# Reading a minibinder's interface with transcription factor E

The target was transcription factor E from a Thermoprotei archaeon: MNALRRKLLLEYASDISGPLAAKVLAVIIERGEATDEEIASILKVDNPNEVRKILIKLHEADILTYRRERDENIGWYTYYWRLKDENIVNVLTRRIKAVIRVLERKMSYEQNNNFYVCLQCLRRFTIEEAYDLDFTCPECGAILFEDNNEELINVLSMLIKNIKIKLKSISQTPIPAQ

The starting design was a helical minibinder of 77 residues: NPEKSKEILRKIAKALSGDGDDEEGADLNPLLEPIFEENPPDMNKILRLLAKSLLSDSSKESKEVFKEVKEYVKEDR

Folding the sequences together gives this model.
């Protein structure tokens, strides 16, 4: 698995179901497949139900799938969890595109407004809001000053550019080592 | 210092994500942290500028995150 894909997927798992979820997923990635009891044993988690709840959440997020086998000794089904490999690029792509869209919306908001700031409270207002306040901070009474947001726009643009590069990298097959 | 900068970025990203975005996967934290893993030379400036976008929201959470960033970023240029 691509190192960037692995890192982003583990971080996403943690966002879904906490730090233990990233560890659960890491075990599955390393082993190829595992049962909840095997994962709980490896991670030294006393109750496999805690692991099982995480596996279900990761399944609902299209990160994991499973196969099941009838246990010949006890007649019950055992579930073997694995990555849903066919969907991982799509999951990460959708997540990255959503982040890009949020940042682009923030950048557009900054580009399409003039801002005023209270130098005491550091709260920002659009020119329309500042006008309604008679250019006076409602919290402390200080006069509002025009706020140059050019550097903020440049930072947002740089972040969007860098994230778009990571998006392209997620889709690519790793380059063979020479 | 790099570990503290990453913690501050997580707080900023969480505040930005909760800033009224209803789109799926809008949590910025996981994608922003790896971008800064090599400690960009202007990290404190970047953190201050990103936190500035929170000041348009009068929520208590956004103000608390900005105050934390301001206190963290007191390094002379």
């Amino acid at each position: 698995m691509n190192a960037l894909r692995r890192k982003l997927l583990l971080e996403y798992a943690s966002d879904i179901s906490g730090p233990l979820a990233a560890k659960v997923l890491a075990v599955i990635i390393e082993r190829g497949e595992a049962t909840d009891e095997e994962i709980a044993s490896i991670l030294k988690v006393d109750n496999p139900n805690e692991v099982r709840k995480i596996l279900i959440k990761l399944h609902e997020a299209d990160i994991l799938t499973y196969r099941r086998e009838r246990d010949e000794n006890i007649g019950w089904y055992t579930y073997y969890w694995r990555l849903k490999d066919e969907n991982i690029v799509n999951v990460l792509t959708r997540r990255i595109k959503a982040v890009i869209r949020v940042l682009e919306r923030k950048m557009s908001y900054e580009q399409n407004n003039n801002f005023y700031v209270c130098l005491q409270c550091l709260r920002r207002f659009t020119i329309e809001e500042a006008y309604d306040l008679d250019f006076t901070c409602p919290e402390c009474g200080a006069i509002l000053f025009e706020d140059n947001n050019e550097e903020l726009i440049n930072v947002l643009s740089m972040l969007i550019k860098n994230i778009k590069i990571k998006l392209k990298s997620i889709s690519q097959t790793p380059i063979p080592a020479q | 210092n790099p570990e503290k900068s990453k913690e501050i970025l997580r707080k900023i990203a969480k505040a930005l994500s909760g800033d009224g975005d209803d789109e799926e996967g809008a949590d910025l934290n996981p994608l922003l942290e790896p971008i800064f893993e090599e400690n960009p030379p202007d990290m404190n400036k970047i953190l201050r500028l990103l936190a500035k976008s929170l000041l348009s929201d009068s929520s208590k959470e956004s103000k608390e995150v900005f105050k934390e960033v301001k206190e963290y970023v007191k390094e002379d240029r």

The target site combined hydrophobic helical residues, including Leu8, Val99, Leu103, Leu152, Val155 and Leu159, with charged ones such as Glu11, Arg95 and Glu151. It also included a strand running from Leu122 to Phe125.

All structures and binding effects here were computed, not measured, and reflect a model's judgment of the interface. Each variant was built on and compared with the current lead, initially the starting design, which could not be placed reliably on the target.

## E24Q

Binder Glu24, in helix 2, had no assignable contacts. Against the target, the E24Q form was predicted to perform on a par with the current lead. Removing this charge left the placement just as uncertain, and the substitution was dropped.

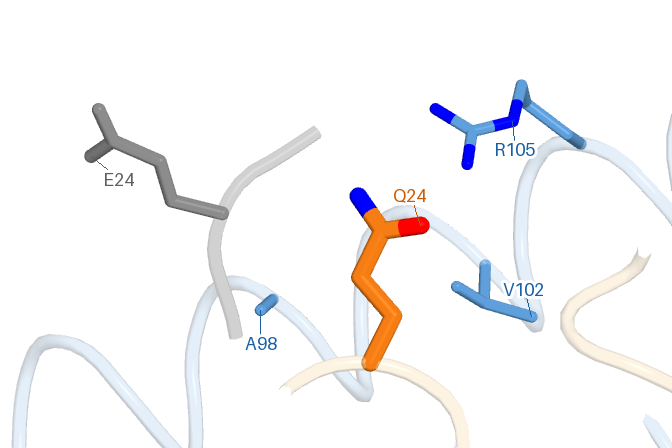
E24Q is shown by target Ala98, Val102 and Arg105 (blue), with the old side chain gray, the new one orange, and the old binder overlaid on the new pose. Each close-up shows one of several predicted models, with close polar atoms joined by dashes; the discussion ignores those that don't recur across predictions.

## K63R

Binder Lys63, in helix 4, likewise had no defined partner. What K63R produced was far tighter predicted binding, and this variant became the current lead.

The binder now adopted a credible pose, with Arg63 near target Arg123. Arginine spreads its charge over a flat group that can stack with another arginine, but like charges also repel, so this contact did not readily explain the gain.

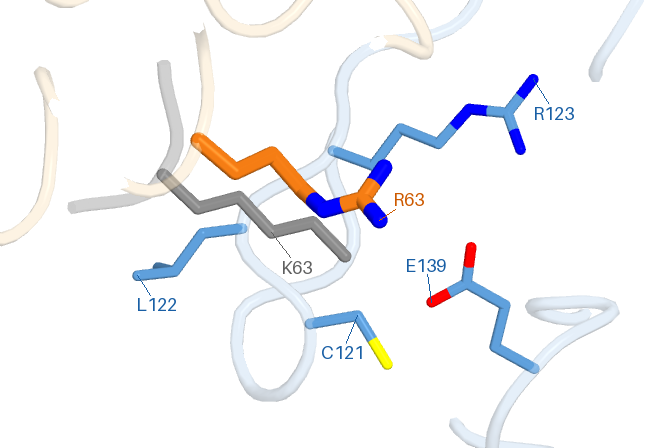
K63R is shown with target Cys121, Leu122, Arg123 and Glu139.

## L49Q

Binder Leu49, in helix 3, rested against target Glu151, Leu152 and Val155. There was reason to expect that L49Q made binding weaker, and the lead was unchanged.

Gln49 kept those neighbors and hydrogen-bonded to the backbone of target Leu152. In this background, that bond may not have repaid the cost of stripping water from an amide.

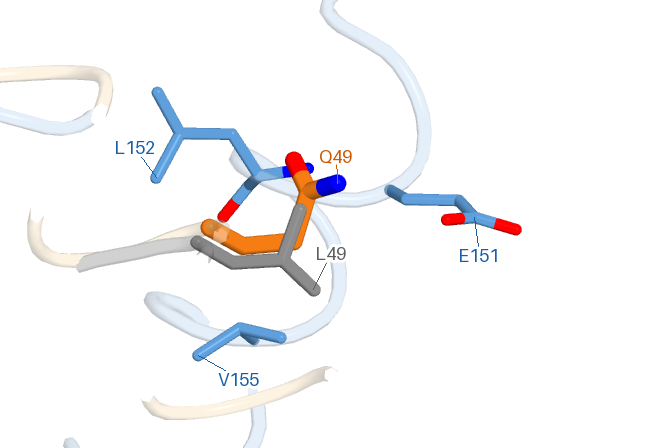
L49Q is shown with target Glu151, Leu152 and Val155.

## S17Q, P30L and L50I

Binder Ser17, in helix 1, had no lasting target contact. Pro30, in helix 2, grazed target Leu8, Glu11, Tyr12 and Arg95, while Leu50, in helix 3, lay against target Val155 and Leu159. This form was predicted to perform far worse than the current lead.

The binder could no longer be placed reliably. Isoleucine's branching near the backbone may have spoiled the fit at position 50, but no substitution was tested separately.

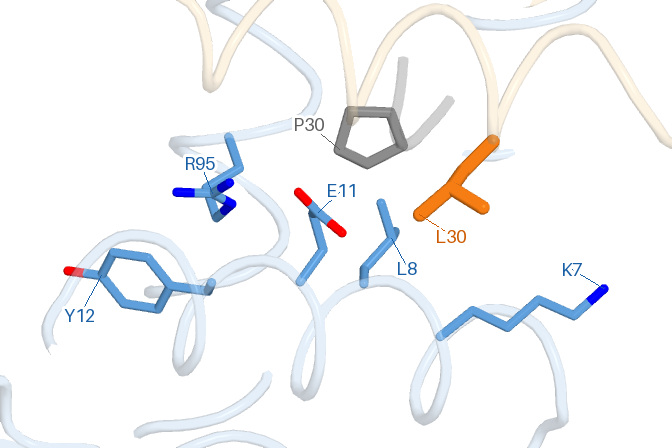
P30L is shown with target Lys7, Leu8, Glu11, Tyr12 and Arg95.

## E23Q

Binder Glu23, in helix 2, made no consistent contact with the target. What E23Q produced was essentially unaltered predicted binding, so the lead stayed.

Gln23 found no steady partner either. Elsewhere, binder Arg10 gained a salt bridge to target Glu11, binder Glu33 replaced Glu37 in pairing with target Lys7, and binder Leu49 left target Val155. These shifts apparently balanced out.

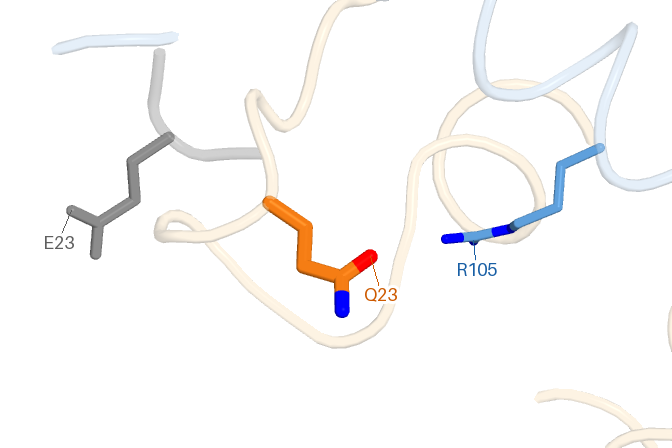
E23Q is shown near target Arg105, with the old binder overlaid on the new pose.

## L28G

Binder Leu28, in helix 2, nestled against target Val99 and Leu103. There was reason to expect that L28G made binding much weaker.

No dependable pose remained. Glycine removes the hydrophobic side chain and tends to destabilize helices, and either effect could account for the loss.

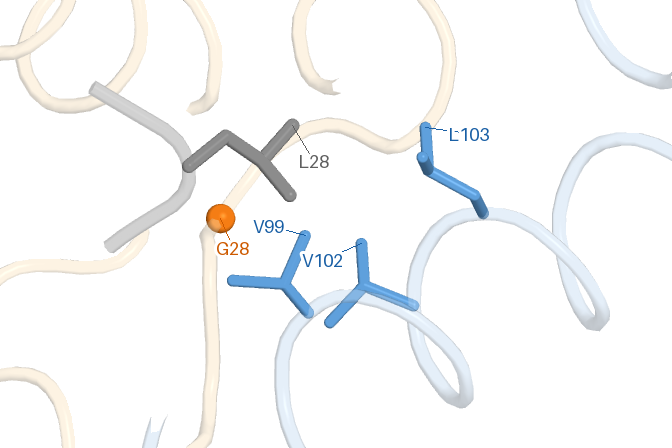
L28G is shown on the earlier design's pose, beside target Val99, Val102 and Leu103.

## A26W, L49I and L55I

Binder Ala26, in helix 2, touched target Ala98, and binder Leu49 met target Glu151, Leu152 and Val155. Binder Leu55, in helix 3, lay against target Leu122 and Arg124, forming a backbone-to-backbone hydrogen bond with the latter. In the predictions, this variant performed far worse than the current lead.

Its placement became uncertain. Tryptophan may have been too bulky, or the isoleucines poorly shaped, but their effects could not be separated.

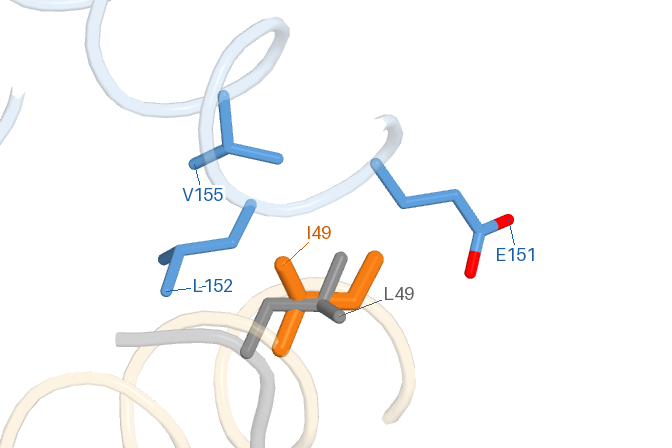
L49I, one of the combined substitutions, is shown with target Glu151, Leu152 and Val155.

## L50M, L55F and F66M

Binder Leu50 contacted target Val155 and Leu159, and binder Leu55 contacted target Leu122 and Arg124. Binder Phe66, in helix 4, also leaned on that leucine. What these substitutions produced was much weaker modelled binding.

No trustworthy pose emerged. All the replacements were hydrophobic, which suggested that shape mattered at one or more of these positions.

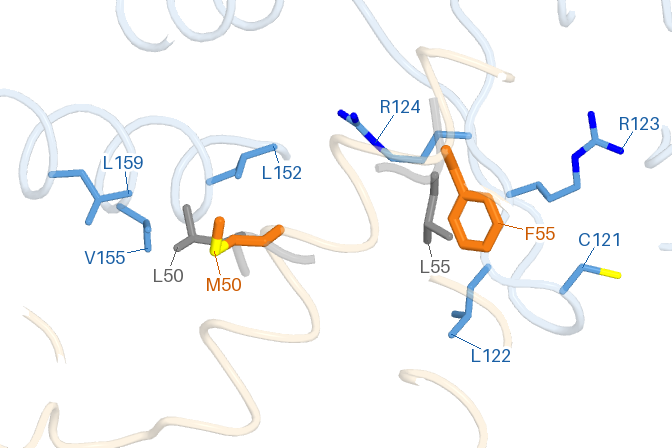
L55F and L50M are shown with target Leu122, Arg124, Val155 and Leu159.

## L49I

Here binder Leu49, beside target Glu151, Leu152 and Val155, was changed alone. There was reason to expect that L49I made binding weaker.

Ile49 retained the same partners, and binder Glu38 even gained a salt bridge to target Lys166. The contacts did not explain the decline, though isoleucine's lower preference for helices might have contributed.

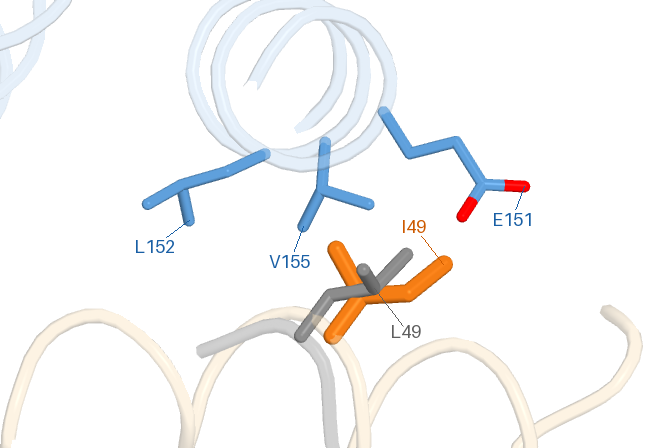
L49I is shown with target Glu151, Leu152 and Val155.

## L31E, L55V and S56D

Binder Leu31, in helix 2, sat among target Leu8, Ile96, Val99 and Ile163. In binder helix 3, Leu55 met target Leu122 and Arg124, and Ser56 hydrogen-bonded to that arginine. This form was computed to perform far worse than the current lead.

The binder lost its defined pose. Burying glutamate among hydrophobic residues was a plausible cause, although the changes facing the target strand could also have mattered.

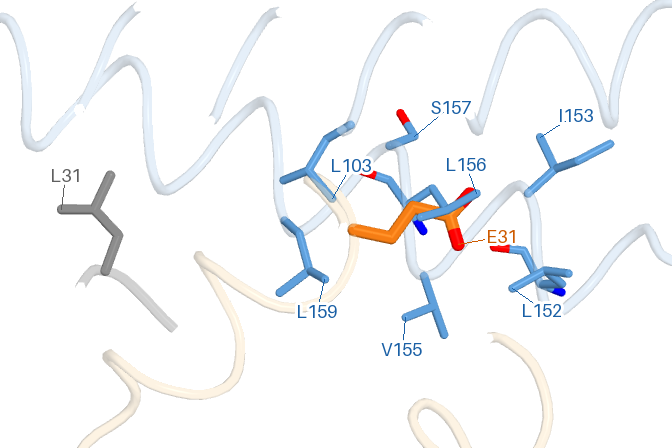
L31E is shown on the earlier design's pose, with target residues including Leu103, Leu152, Leu156 and Leu159.

## R48L, L49Q and K70R

In binder helix 3, Arg48 had no regular target partner, while Leu49 touched target Glu151, Leu152 and Val155. Binder Lys70, in helix 4, only brushed target Leu122. What this combination produced was tighter predicted binding, and it became the current lead.

Gln49 kept its neighbors and hydrogen-bonded to target Glu151 as well as the Leu152 backbone. Leu48 and Arg70 made no new target contacts. Since L49Q alone had fared worse, its companions may have helped position the amide or contributed independently.

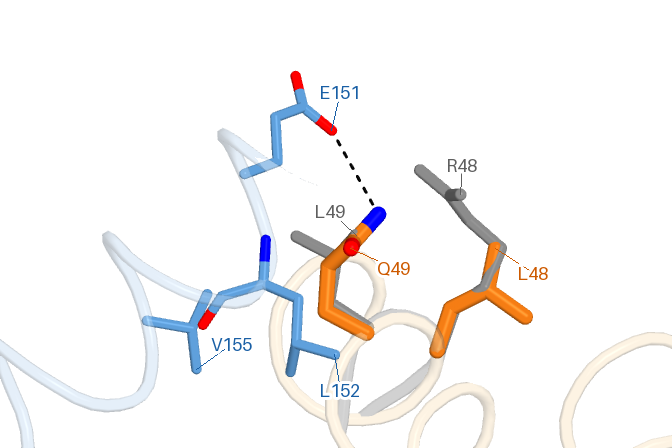
L49Q and R48L are shown with target Glu151, Leu152 and Val155.

## F36H

Binder Phe36, in helix 2, rested on target Leu159. There was reason to expect that F36H made binding far weaker.

The variant had no reliable placement. Histidine's smaller, more polar ring probably offered poorer hydrophobic support, either at the interface or within the binder.

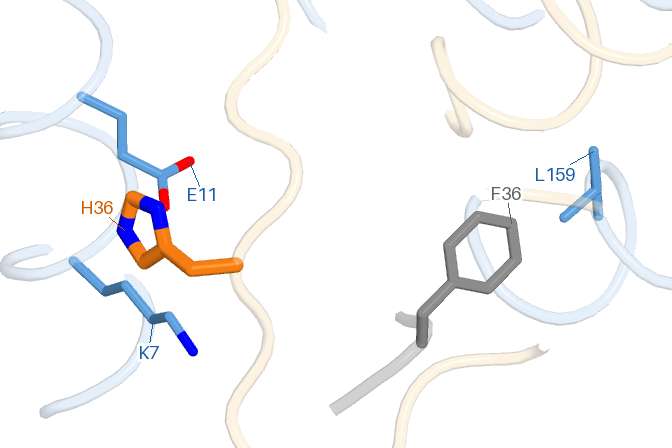
F36H is shown on the earlier design's pose, with target Lys7, Glu11 and Leu159.

## S58H

Binder Ser58, in the loop after helix 3, hydrogen-bonded to target Arg123. The S58H form was predicted to perform better than the current lead, and replaced it.

His58 preserved that bond, settled against target Arg123 and Phe125, and hydrogen-bonded to the Arg124 backbone. Binder Arg63 lost its packing against target Arg123. The ring likely helped by covering more of the strand while still offering polar atoms.

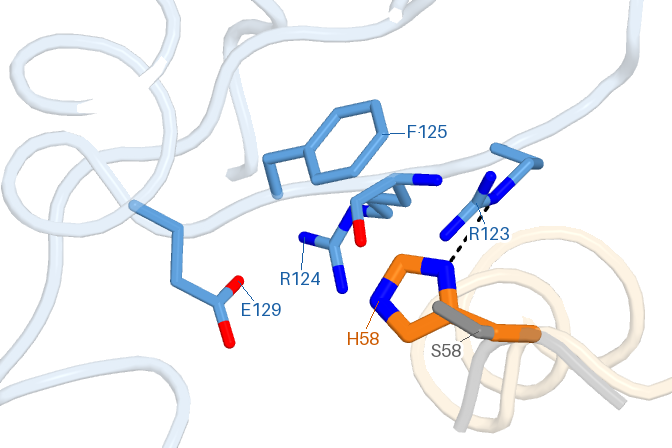
S58H is shown with target Arg123, Arg124, Phe125 and Glu129.

## L16E

Binder Leu16, in helix 1, lay against target Lys106. What L16E produced was much weaker predicted binding.

No convincing pose survived. Glutamate might seem a natural partner for lysine, but leucine had probably been using lysine's hydrocarbon stem, and may also have supported the binder's fold.

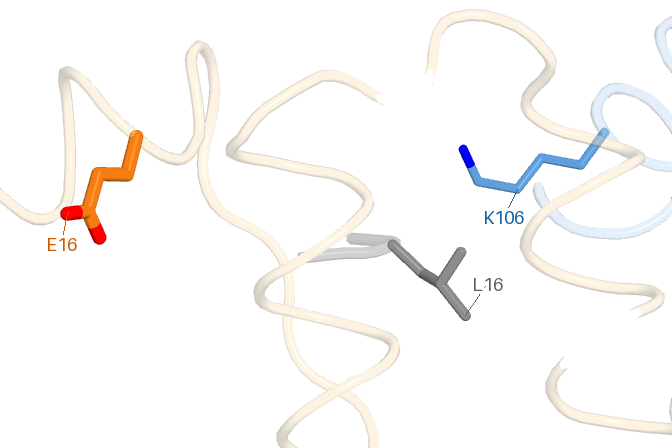
L16E is shown on the earlier design's pose, beside target Lys106.

## L50F

Binder Leu50 sat against target Val155 and Leu159. There was reason to expect that L50F made binding weaker.

Phe50 kept target Leu159 but exchanged Val155 for Leu156. Binder Leu28, Ile35 and Gln49 lost packing with target Leu103, Asn162 and Leu152, respectively. The larger ring apparently shifted the interface, outweighing a new salt bridge between binder Glu24 and target Arg101.

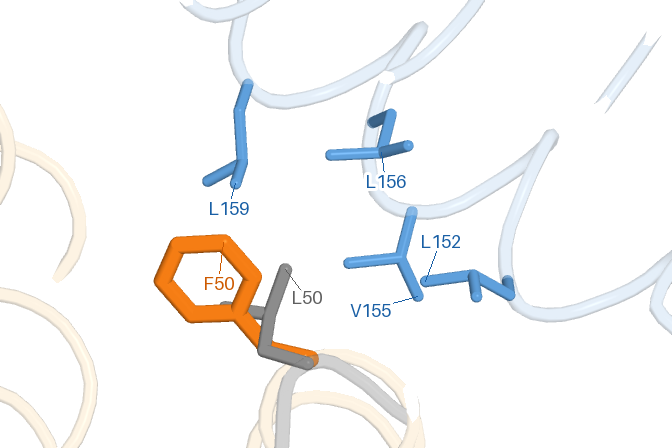
L50F is shown with target Leu152, Val155, Leu156 and Leu159.

## A26R, I35T and L55A

In binder helix 2, Ala26 touched target Ala98, and Ile35 touched target Leu159 and Asn162. Binder Leu55 met target Leu122 and the Arg124 backbone. This form was predicted to perform far worse than the current lead.

Arg26 merely grazed target Arg95, while Thr35 retained its partners. Ala55 kept the backbone bond and touched target Arg124, but lost Leu122.

Elsewhere, binder Phe36 gained packing with target Met158 and Leu159, as did binder Arg63 with target Arg123. However, binder Leu28 and Lys52 lost packing with target Leu103 and Asp147, and binder His58 lost its backbone bond. Shortening Leu55 was a plausible, unisolated cause.

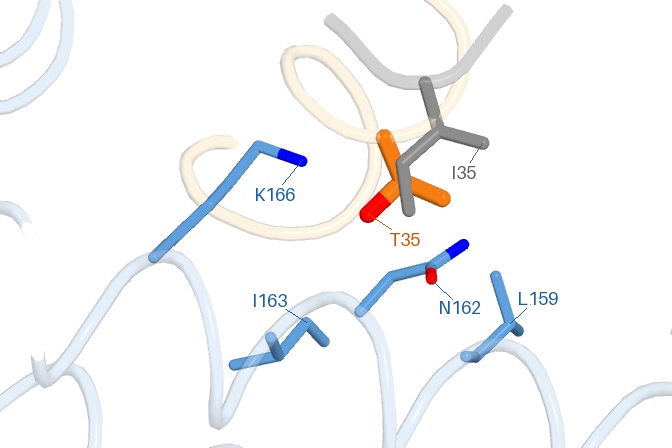
I35T is shown with target Leu159, Asn162, Ile163 and Lys166.

## E23Q, P30I and I35T

Along binder helix 2, Glu23 now skimmed target Ala98 and Arg101, Pro30 contacted target Glu11, and Ile35 met target Leu159 and Asn162. What these substitutions produced was tighter predicted binding, making this the current lead.

Gln23 lay against target Asp15 and Arg95, and Ile30 against target Lys7, Leu8 and Glu11. Thr35 only brushed target Asn162 and Lys166. Binder Ala26 moved from target Ala98 to Glu11, while binder Asp27 and Leu31 gained target Leu8 and Leu4, respectively. Binder Asp27 and Glu33 also escaped the like charges of target Asp15 and Glu11.

Replacing proline may have let helix 2 settle against the target's first helix, but no single substitution could be credited.

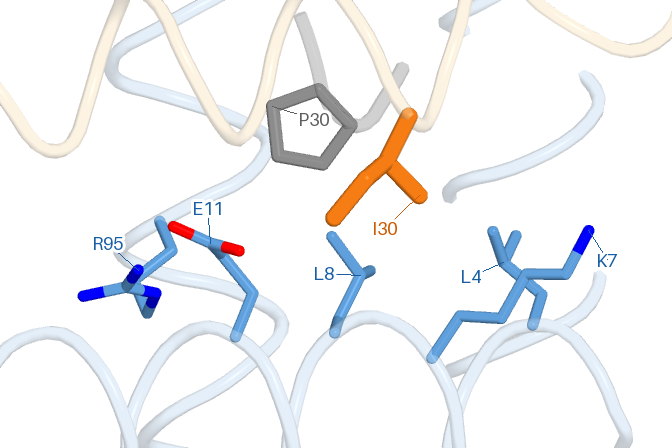
P30I is shown with target Leu4, Lys7, Leu8, Glu11 and Arg95.

## The resulting design

The best design overall carried E23Q, P30I, I35T, R48L, L49Q, S58H, K63R and K70R: NPEKSKEILRKIAKALSGDGDDQEGADLNILLEPTFEENPPDMNKILLQLAKSLLSDHSKESREVFKEVREYVKEDR

Its interface was modelled with confidence, and its predicted binding was far better than the starting design's.

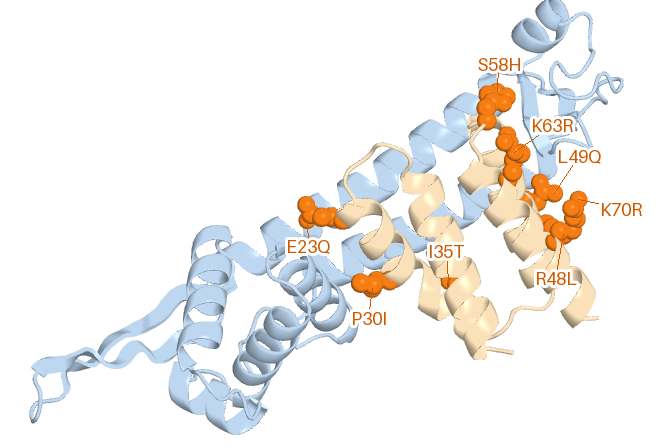
The final complex is shown with the target pale blue, the binder pale orange, and side chains differing from the start as orange spheres.

## What this target wants from a binder

Along the target helices, the predictions favored well-fitted hydrophobic side chains: binder Leu28 on target Val99 and Leu103, binder Leu31 among target Leu8, Ile96 and Ile163, and binder Leu50 on target Val155 and Leu159. They also favored keeping binder Leu16 and Phe36, although neither touched the target in the final model.

At the target strand, they favored binder His58 and Arg63, while Leu55 and Phe66 covered target Leu122 and binder Ser56 hydrogen-bonded to target Arg124. Binder Gln49 and Ile30 were favored only within combinations, and are best borrowed with their companions.

The predictions argued against glycine at binder position 28, glutamate at 16, histidine at 36, isoleucine at 49 and phenylalanine at 50. Every variant altering binder Leu31 or Leu55 also fared far worse, though always alongside other substitutions. Neither preserving hydrophobicity nor adding a salt bridge was enough to protect predicted binding.